# Fitting a minibinder to a response regulator

The target is a bacterial response regulator with a CheY-like receiver domain. Its binding site combines the charged N-terminus, loops bearing hydrophobic side chains, and a helical stretch near the C-terminus.

Target sequence: MREKYVLLVEDNPDDEELTIVALQENNIGNPVVVVRDGAEALDYLLGTETPHNLPVVVLLDLKLPKISGLEVLRRLRDHERTKFLPVVVLTSSREEEDRIQSYSLGANSYVRKPVDFGQFIEAVKQLGLYWLVWNEPPPQK

Starting binder, 85 residues: SSEALKALLKEYEEFLEDFSKEIEKIYDSFSDEDELDLYEVLYIFNEVRAFLKKANADQVAEGEQALKDLKAEVEGFKARFKARQ

A model of the two together, with the target as the first chain:
């Protein structure tokens, strides 16, 4: 039960494409599962039909239809199986990032959109997840 | 931030890297319980990082204690992992 995949929660198809292209162009081999609103995210992660295998990290946009990303994060932190699940919050501005930190909701890291490979790798390293996402050692120099 | 805080953050980053390398060697043997335990430990790493990034010069001793406590958490994880083998 050790499938190493990323869950991307993003309702905007352009932002979804930019994120996925950034990862694929840099040979991230992990599957990316996409859900497009907060209700889908909660059903995927907490629903009774959810597989036992959690994603290694959730990339969570806060501006989501139906159920906001902040509410998704709150629900994940309140649930025993997901309360420590790594979550990277995708923000559109520094002001948005600062406001969310004031809510003390336990995001593991923040990345500003548009997502690029360098930001993703830095977030992964900060979370201690580099070895889970990157399947081959970097070339020695 | 002060030179002491920069040194603590570097020590943190080296410790995280070393822990990550150890996990890579044993991850294939993880149960679901081991994986959830790891997520909790990594969450604690992130809390320590957040503290060190926000700390000021008056908080160096608190930062030192946080890193010491983090190392104890990792030793606890290793002991729990071995006990489940």
């Amino acid at each position: 039960m050790r499938e190493k995949y990323v869950l991307l929660v993003e309702d905007n198809p352009d932002d979804e494409e930019l994120t996925i292209v950034a990862l694929q162009e840099n040979n991230i081999g992990n599957p990316v599962v996409v859900v497009r609103d907060g209700a889908e995210a909660l059903d995927y992660l907490l629903g009774t039909e959810t597989p036992h295998n959690l994603p290694v990290v959730v990339l969570l946009d806060l501006k989501l239809p139906k159920i906001s990303g902040l509410e998704v994060l709150r629900r994940l932190r309140d649930h025993e199986r997901t309360k420590f699940l790594p979550v990277v919050v995708l923000t559109s501005s520094r002001e948005e990032e600062d406001r969310i930190q004031s809510y003390s909701l336990g995001a593991n890291s923040y990345v500003r959109k548009p997502v690029d490979f360098g930001q993703f790798i830095e977030a992964v390293k900060q979370l201690g997840l580099y070895w889970l996402v990157w399947n081959e050692p970097p070339p020695q120099k | 931030s002060s030179e002491a805080l920069k040194a603590l953050l570097k020590e943190y980053e080296e410790f995280l890297e070393d822990f990550s390398k150890e996990i890579e060697k044993i991850y294939d043997s993880f149960s679901d319980e081991d994986e959830l335990d790891l997520y909790e430990v990594l969450y604690i790493f992130n809390e320590v990082r957040a503290f060190l990034k926000k700390a000021n010069a008056d908080q160096v001793a608190e930062g030192e204690q946080a890193l010491k406590d983090l190392k104890a958490e990792v030793e606890g994880f290793k002991a729990r992992f071995k006990a489940r083998q």

All structures and outcomes here come from computation, not experiment. Each variant makes one substitution in the incumbent, the best binder so far, and is compared with it.

## Both helices, from the target's loops to its Trp131

Binder Leu36, in helix 2, grazes target Leu54 and Arg81. Does L36Q raise binding?

Prediction: It doesn't; binding is flat. Glutamine also brushes target Glu80 and Phe84, but its contacts remain marginal. Leu36 stays.

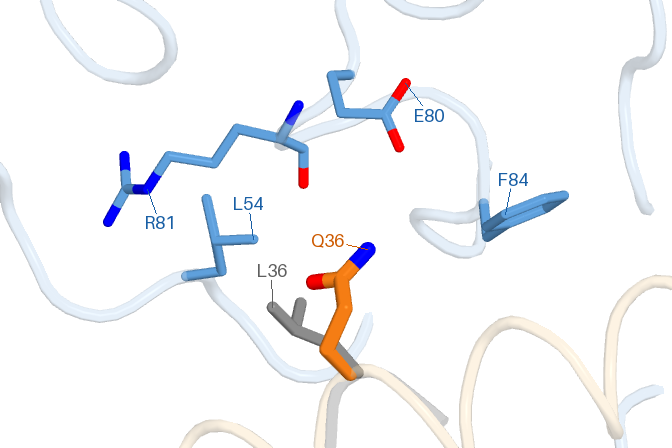
L36Q, with the old side chain gray, the new one orange, and target Leu54, Glu80, Arg81 and Phe84 blue. Dashes in these pictures mark polar contacts in a single prediction; the description keeps to bonds found in a majority of the models.

Binder Glu24, in helix 1, rests against target Trp131. How does E24A alter the interaction?

Prediction: It is enhanced, and this variant becomes the incumbent. Alanine meets target Trp131 and Pro138, while binder Tyr39 gains contact with target Leu54. The nonpolar rings beside position 24 probably prefer a small, uncharged neighbor.

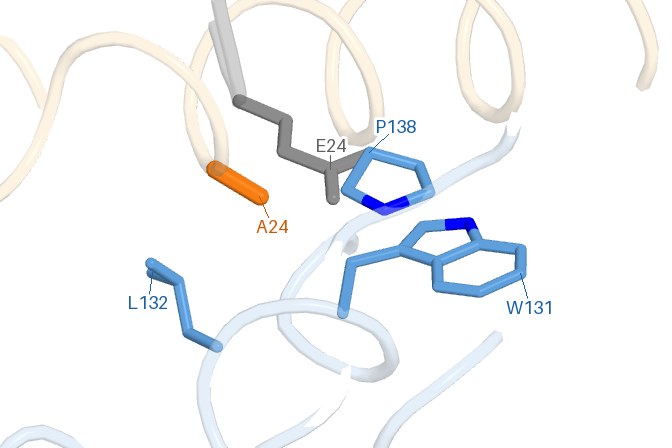
E24A beside target Trp131, Leu132 and Pro138.

Binder Glu35, in helix 2, forms a salt bridge with target Arg2. Is E35Q neutral for binding?

Prediction: No, it's beneficial, and is carried forward. Glutamine hydrogen-bonds to target Arg2 and the Leu54 backbone, lying against both residues. An amide can both donate and accept hydrogen bonds, which may outweigh the lost salt bridge.

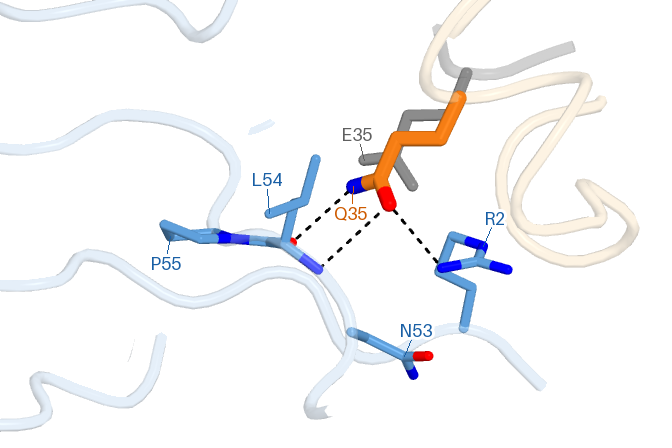
E35Q beside target Arg2, Asn53, Leu54 and Pro55.

Binder Asp18, in helix 1, has no lasting target contact. Would D18E disrupt binding?

Prediction: No, binding looks undisturbed. The longer acid finds no partner either, and Asp18 stays.

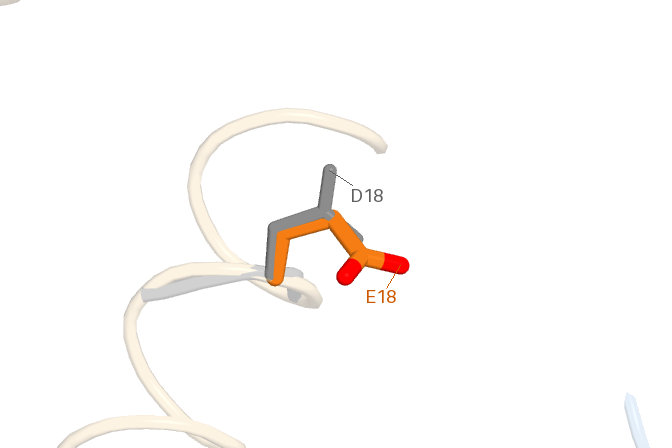
A close view of D18E.

## Helix 2 along the target's Gln126 and Phe84

Binder Arg49 leans on target Gln126. Does R49D raise binding?

Prediction: It doesn't; binding is level, so Arg49 stays. Aspartate only skims Gln126, while binder Ser20 gains a hydrogen bond to the target's Gly128 backbone. Charge seems unimportant at position 49.

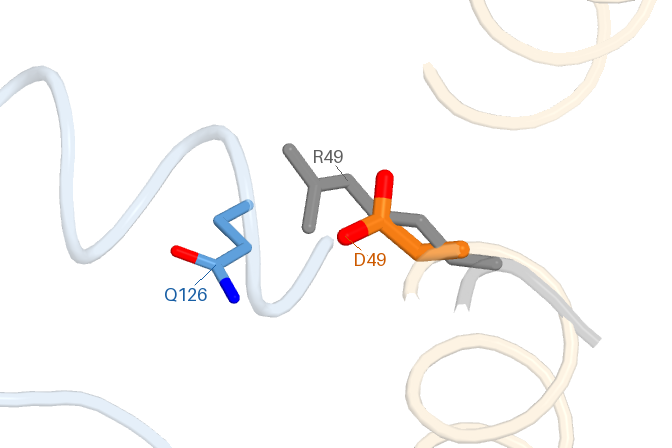
R49D beside target Gln126.

Binder Tyr39 nestles among target Leu54, Phe84, Leu85 and Pro86 and hydrogen-bonds to the Pro55 backbone. How does Y39V alter the interaction?

Prediction: It is greatly diminished, and Tyr39 stays. Valine retains only Phe84 and Pro86, probably lacking the reach to fill this hydrophobic patch, and it has no hydroxyl to offer Pro55. Binder Glu17 also loses its hydrogen bond to target Trp131.

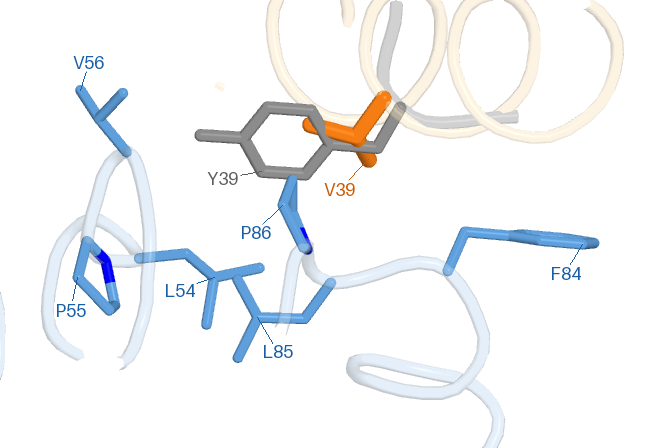
Y39V among target Leu54, Pro55, Phe84, Leu85 and Pro86.

Binder Glu40 lies against target Phe84. Is E40F a neutral change for binding?

Prediction: Yes, neutral. Phenylalanine touches the same residue, and pairing aromatic rings brings no evident advantage. Glu40 stays.

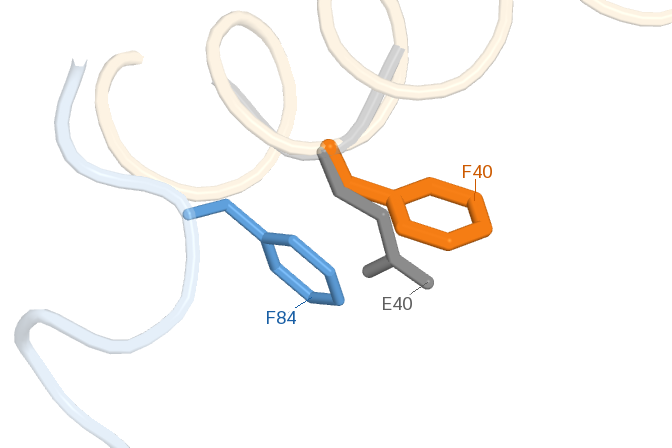
E40F beside target Phe84.

Would E40D, shortening that same acid beside target Phe84, disrupt binding?

Prediction: Yes, binding is weakened, and the incumbent stands. Aspartate still meets Phe84, so the local contacts don't explain the drop, although binder Glu17 loses its hydrogen bond to target Trp131. Aspartate's poorer helix-forming tendency, relative to glutamate and phenylalanine, may contribute.

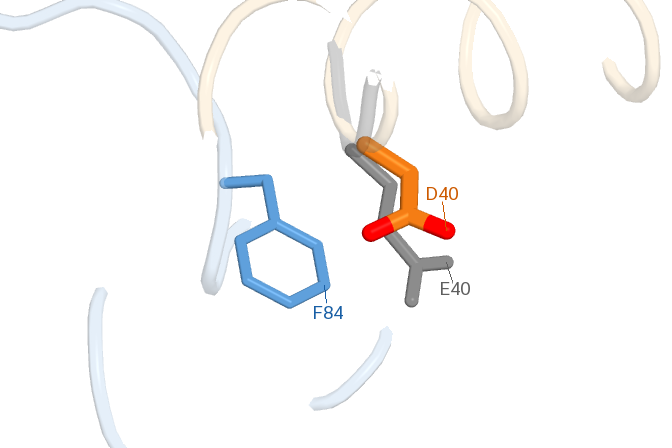
E40D beside target Phe84.

## The target's Gly128, Trp131 and N-terminus

Binder Leu16, in helix 1, sits against target Gly128. Does L16F raise binding?

Prediction: It doesn't; it lowers it, so Leu16 stays. Phenylalanine touches target Gly128 and Gln126, but binder Arg49 loses contact with Gln126. The rigid ring may crowd this spot.

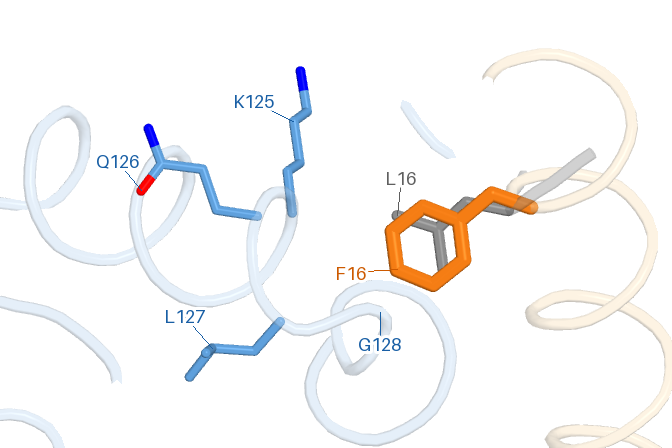
L16F beside target Lys125, Gln126, Leu127 and Gly128.

Binder Gln35 links target Arg2 and the Leu54 backbone through hydrogen bonds. How does Q35K alter the interaction?

Prediction: It is diminished, and Gln35 stays. Lysine loses those bonds and merely brushes target Glu3, Asn53 and Leu54. Binder Asp28 also lets go of target Met1 and Arg2. A positive charge near Arg2 is probably unwelcome, and a new salt bridge from binder Asp32 to target Arg81 apparently cannot compensate.

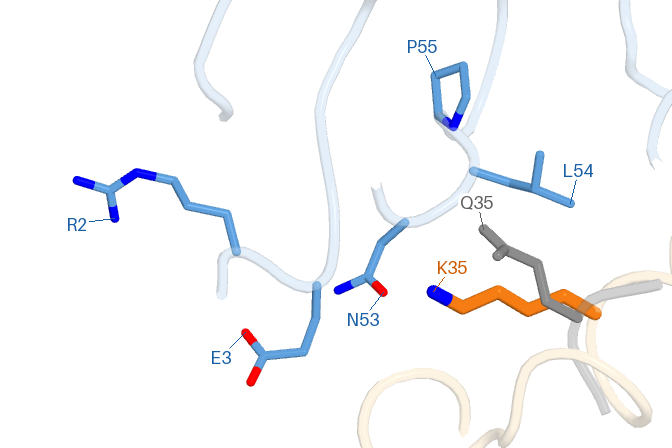
Q35K beside target Arg2, Glu3, Asn53 and Leu54.

Binder Ala24 contacts target Trp131. Is A24G neutral for binding?

Prediction: Yes, and Ala24 stays. Glycine only grazes target Trp131 and Leu132, suggesting that alanine's advantage comes more from removing glutamate than from its own methyl contacts.

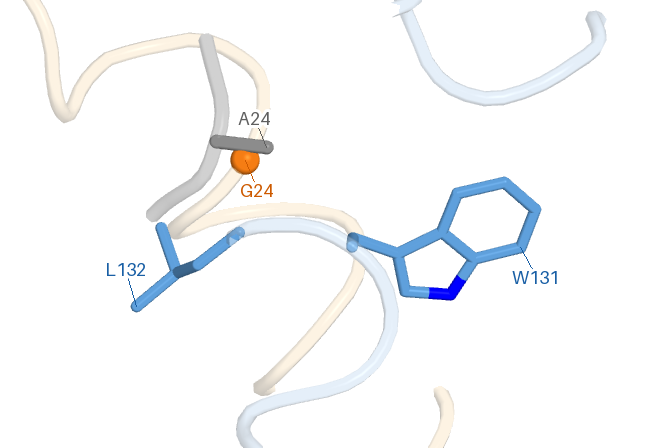
A24G beside target Trp131 and Leu132.

Back in helix 1, binder Leu16 covers target Gly128. Would L16W disrupt binding?

Prediction: Yes, severely, so the incumbent stands. Tryptophan still touches Gly128, but binder Glu17 loses its hydrogen bond to target Trp131. Glycine lets a neighboring helix approach closely, and the bulky indole may spoil that fit.

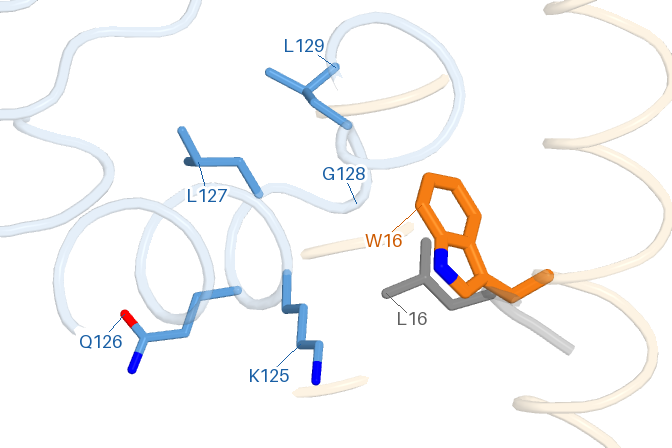
L16W beside target Lys125 through Leu129.

Does L16E, placing an acid where that leucine meets target Gly128, raise binding?

Prediction: It doesn't; binding falls, and Leu16 stays. Glutamate keeps the contact but probably pays for shielding its charge from water. Together, the substitutions here suggest a need for a medium-sized nonpolar side chain.

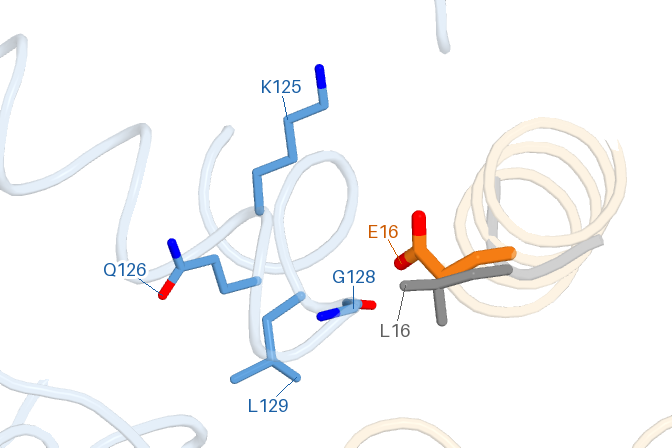
L16E beside target Lys125, Gln126, Gly128 and Leu129.

Binder Ala24 adjoins target Trp131. How does A24E, restoring the starting residue, alter the interaction?

Prediction: It is diminished, so Ala24 stays. Glutamate still reaches Trp131, but binder Glu17 loses its hydrogen bond to that residue, and binder Ser20 slips off target Gly128. This again suggests that position 24 suits something small and uncharged.

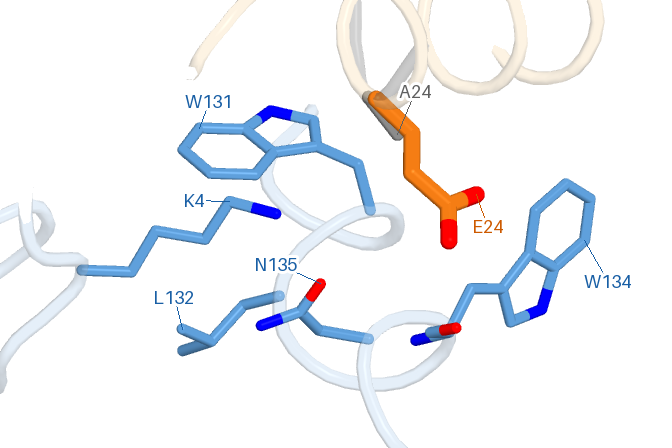
A24E beside target Lys4, Trp131, Leu132 and Trp134.

Binder Phe30, in the loop between helices 1 and 2, hydrogen-bonds through its backbone to target Arg2. Is F30W neutral for binding?

Prediction: No, it's detrimental, and Phe30 stays. Tryptophan makes only glancing contact with Arg2, and binder Asp28 loses its backbone hydrogen bond to that arginine. The larger ring may shift the loop, so a side chain can matter even where the backbone makes the contact.

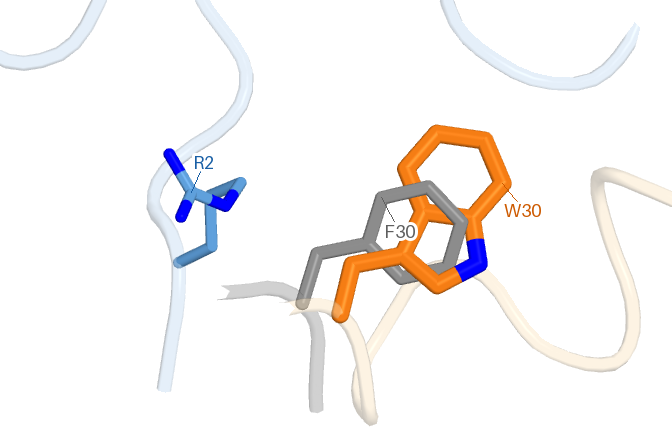
F30W beside target Arg2.

## Along helix 2 and out to helix 3

Binder Asn46, in helix 2, lightly touches target Asn108 and Gln126. Would N46Q disrupt binding?

Prediction: No, it enhances binding, giving a new incumbent. Glutamine hydrogen-bonds to target Asn108 and settles against it and Leu127, probably thanks to the reach of its extra methylene. Binder Ser20 also bonds to the target's Gly128 backbone, but that bond appears in neutral and poorer variants too.

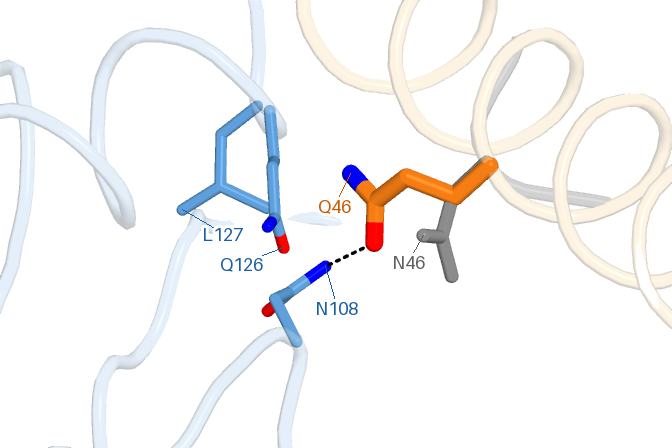
N46Q beside target Asn108, Gln126 and Leu127.

Binder Asp32, at the start of helix 2, forms a salt bridge with target Arg2. Does D32E raise binding?

Prediction: It doesn't; binding is about the same, and Asp32 stays. Glutamate pairs with target Arg81 instead. Binder Ser31 and Gln35 release Arg2 while binder Phe30 moves against it, so gains and losses plausibly cancel.

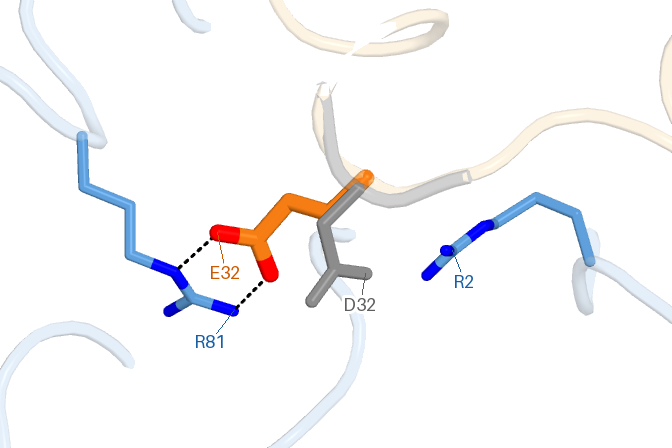
D32E with target Arg2 and Arg81.

Binder Lys78, in helix 3, makes no persistent target contact. How does K78E alter the interaction?

Prediction: It leaves it essentially unaltered. Glutamate doesn't engage the target either, which probably explains why the charge reversal is tolerated. Lys78 stays.

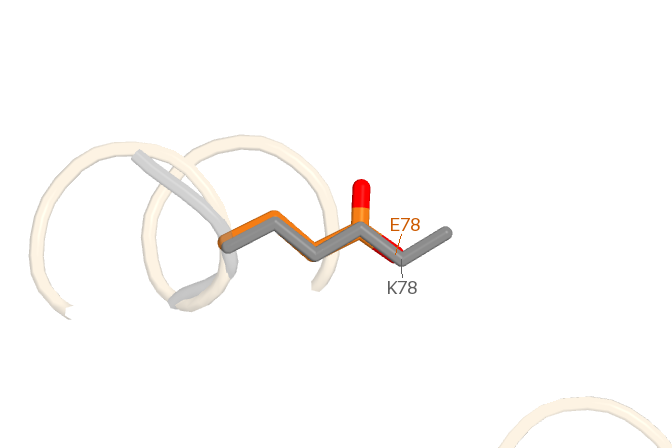
A close view of K78E.

## The whole interface

The best design carries E24A+E35Q+N46Q. It is predicted to bind far better than the starting design, and its interface is modelled with confidence.

Final sequence: SSEALKALLKEYEEFLEDFSKEIAKIYDSFSDEDQLDLYEVLYIFQEVRAFLKKANADQVAEGEQALKDLKAEVEGFKARFKARQ

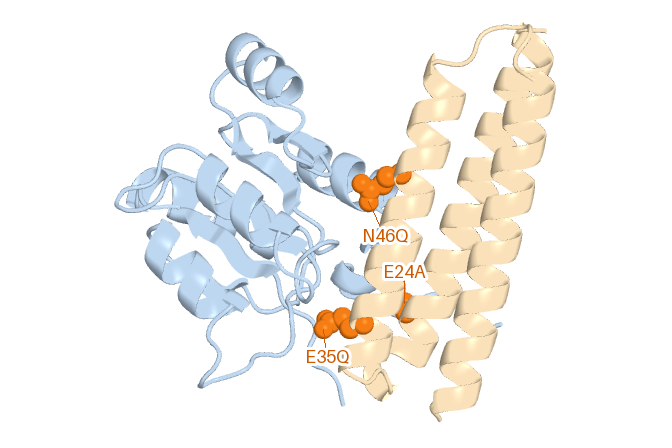
The final complex, with the target pale blue, the binder pale orange, and the E24A+E35Q+N46Q side chains as orange spheres.

On binder helix 2, the predictions favor tyrosine at 39, spanning the target's hydrophobic loops and bonding to the Pro55 backbone. They also favor long, neutral amides: glutamine at 35 for target Arg2 and Leu54, and at 46 for target Asn108. On helix 1, they favor leucine at 16 against target Gly128 and a small, uncharged residue at 24 beside target Trp131. In the binder's connecting loop, Phe30 appears to keep the backbone aligned with target Arg2.

Binder positions 18, 32, 36, 49 and 78 tolerate the substitutions tried, without predicted gain. The changes to avoid are, above all, valine at 39 and tryptophan at 16, followed by phenylalanine or glutamate at 16, glutamate at 24, either charge at 35, tryptophan at 30 and aspartate at 40.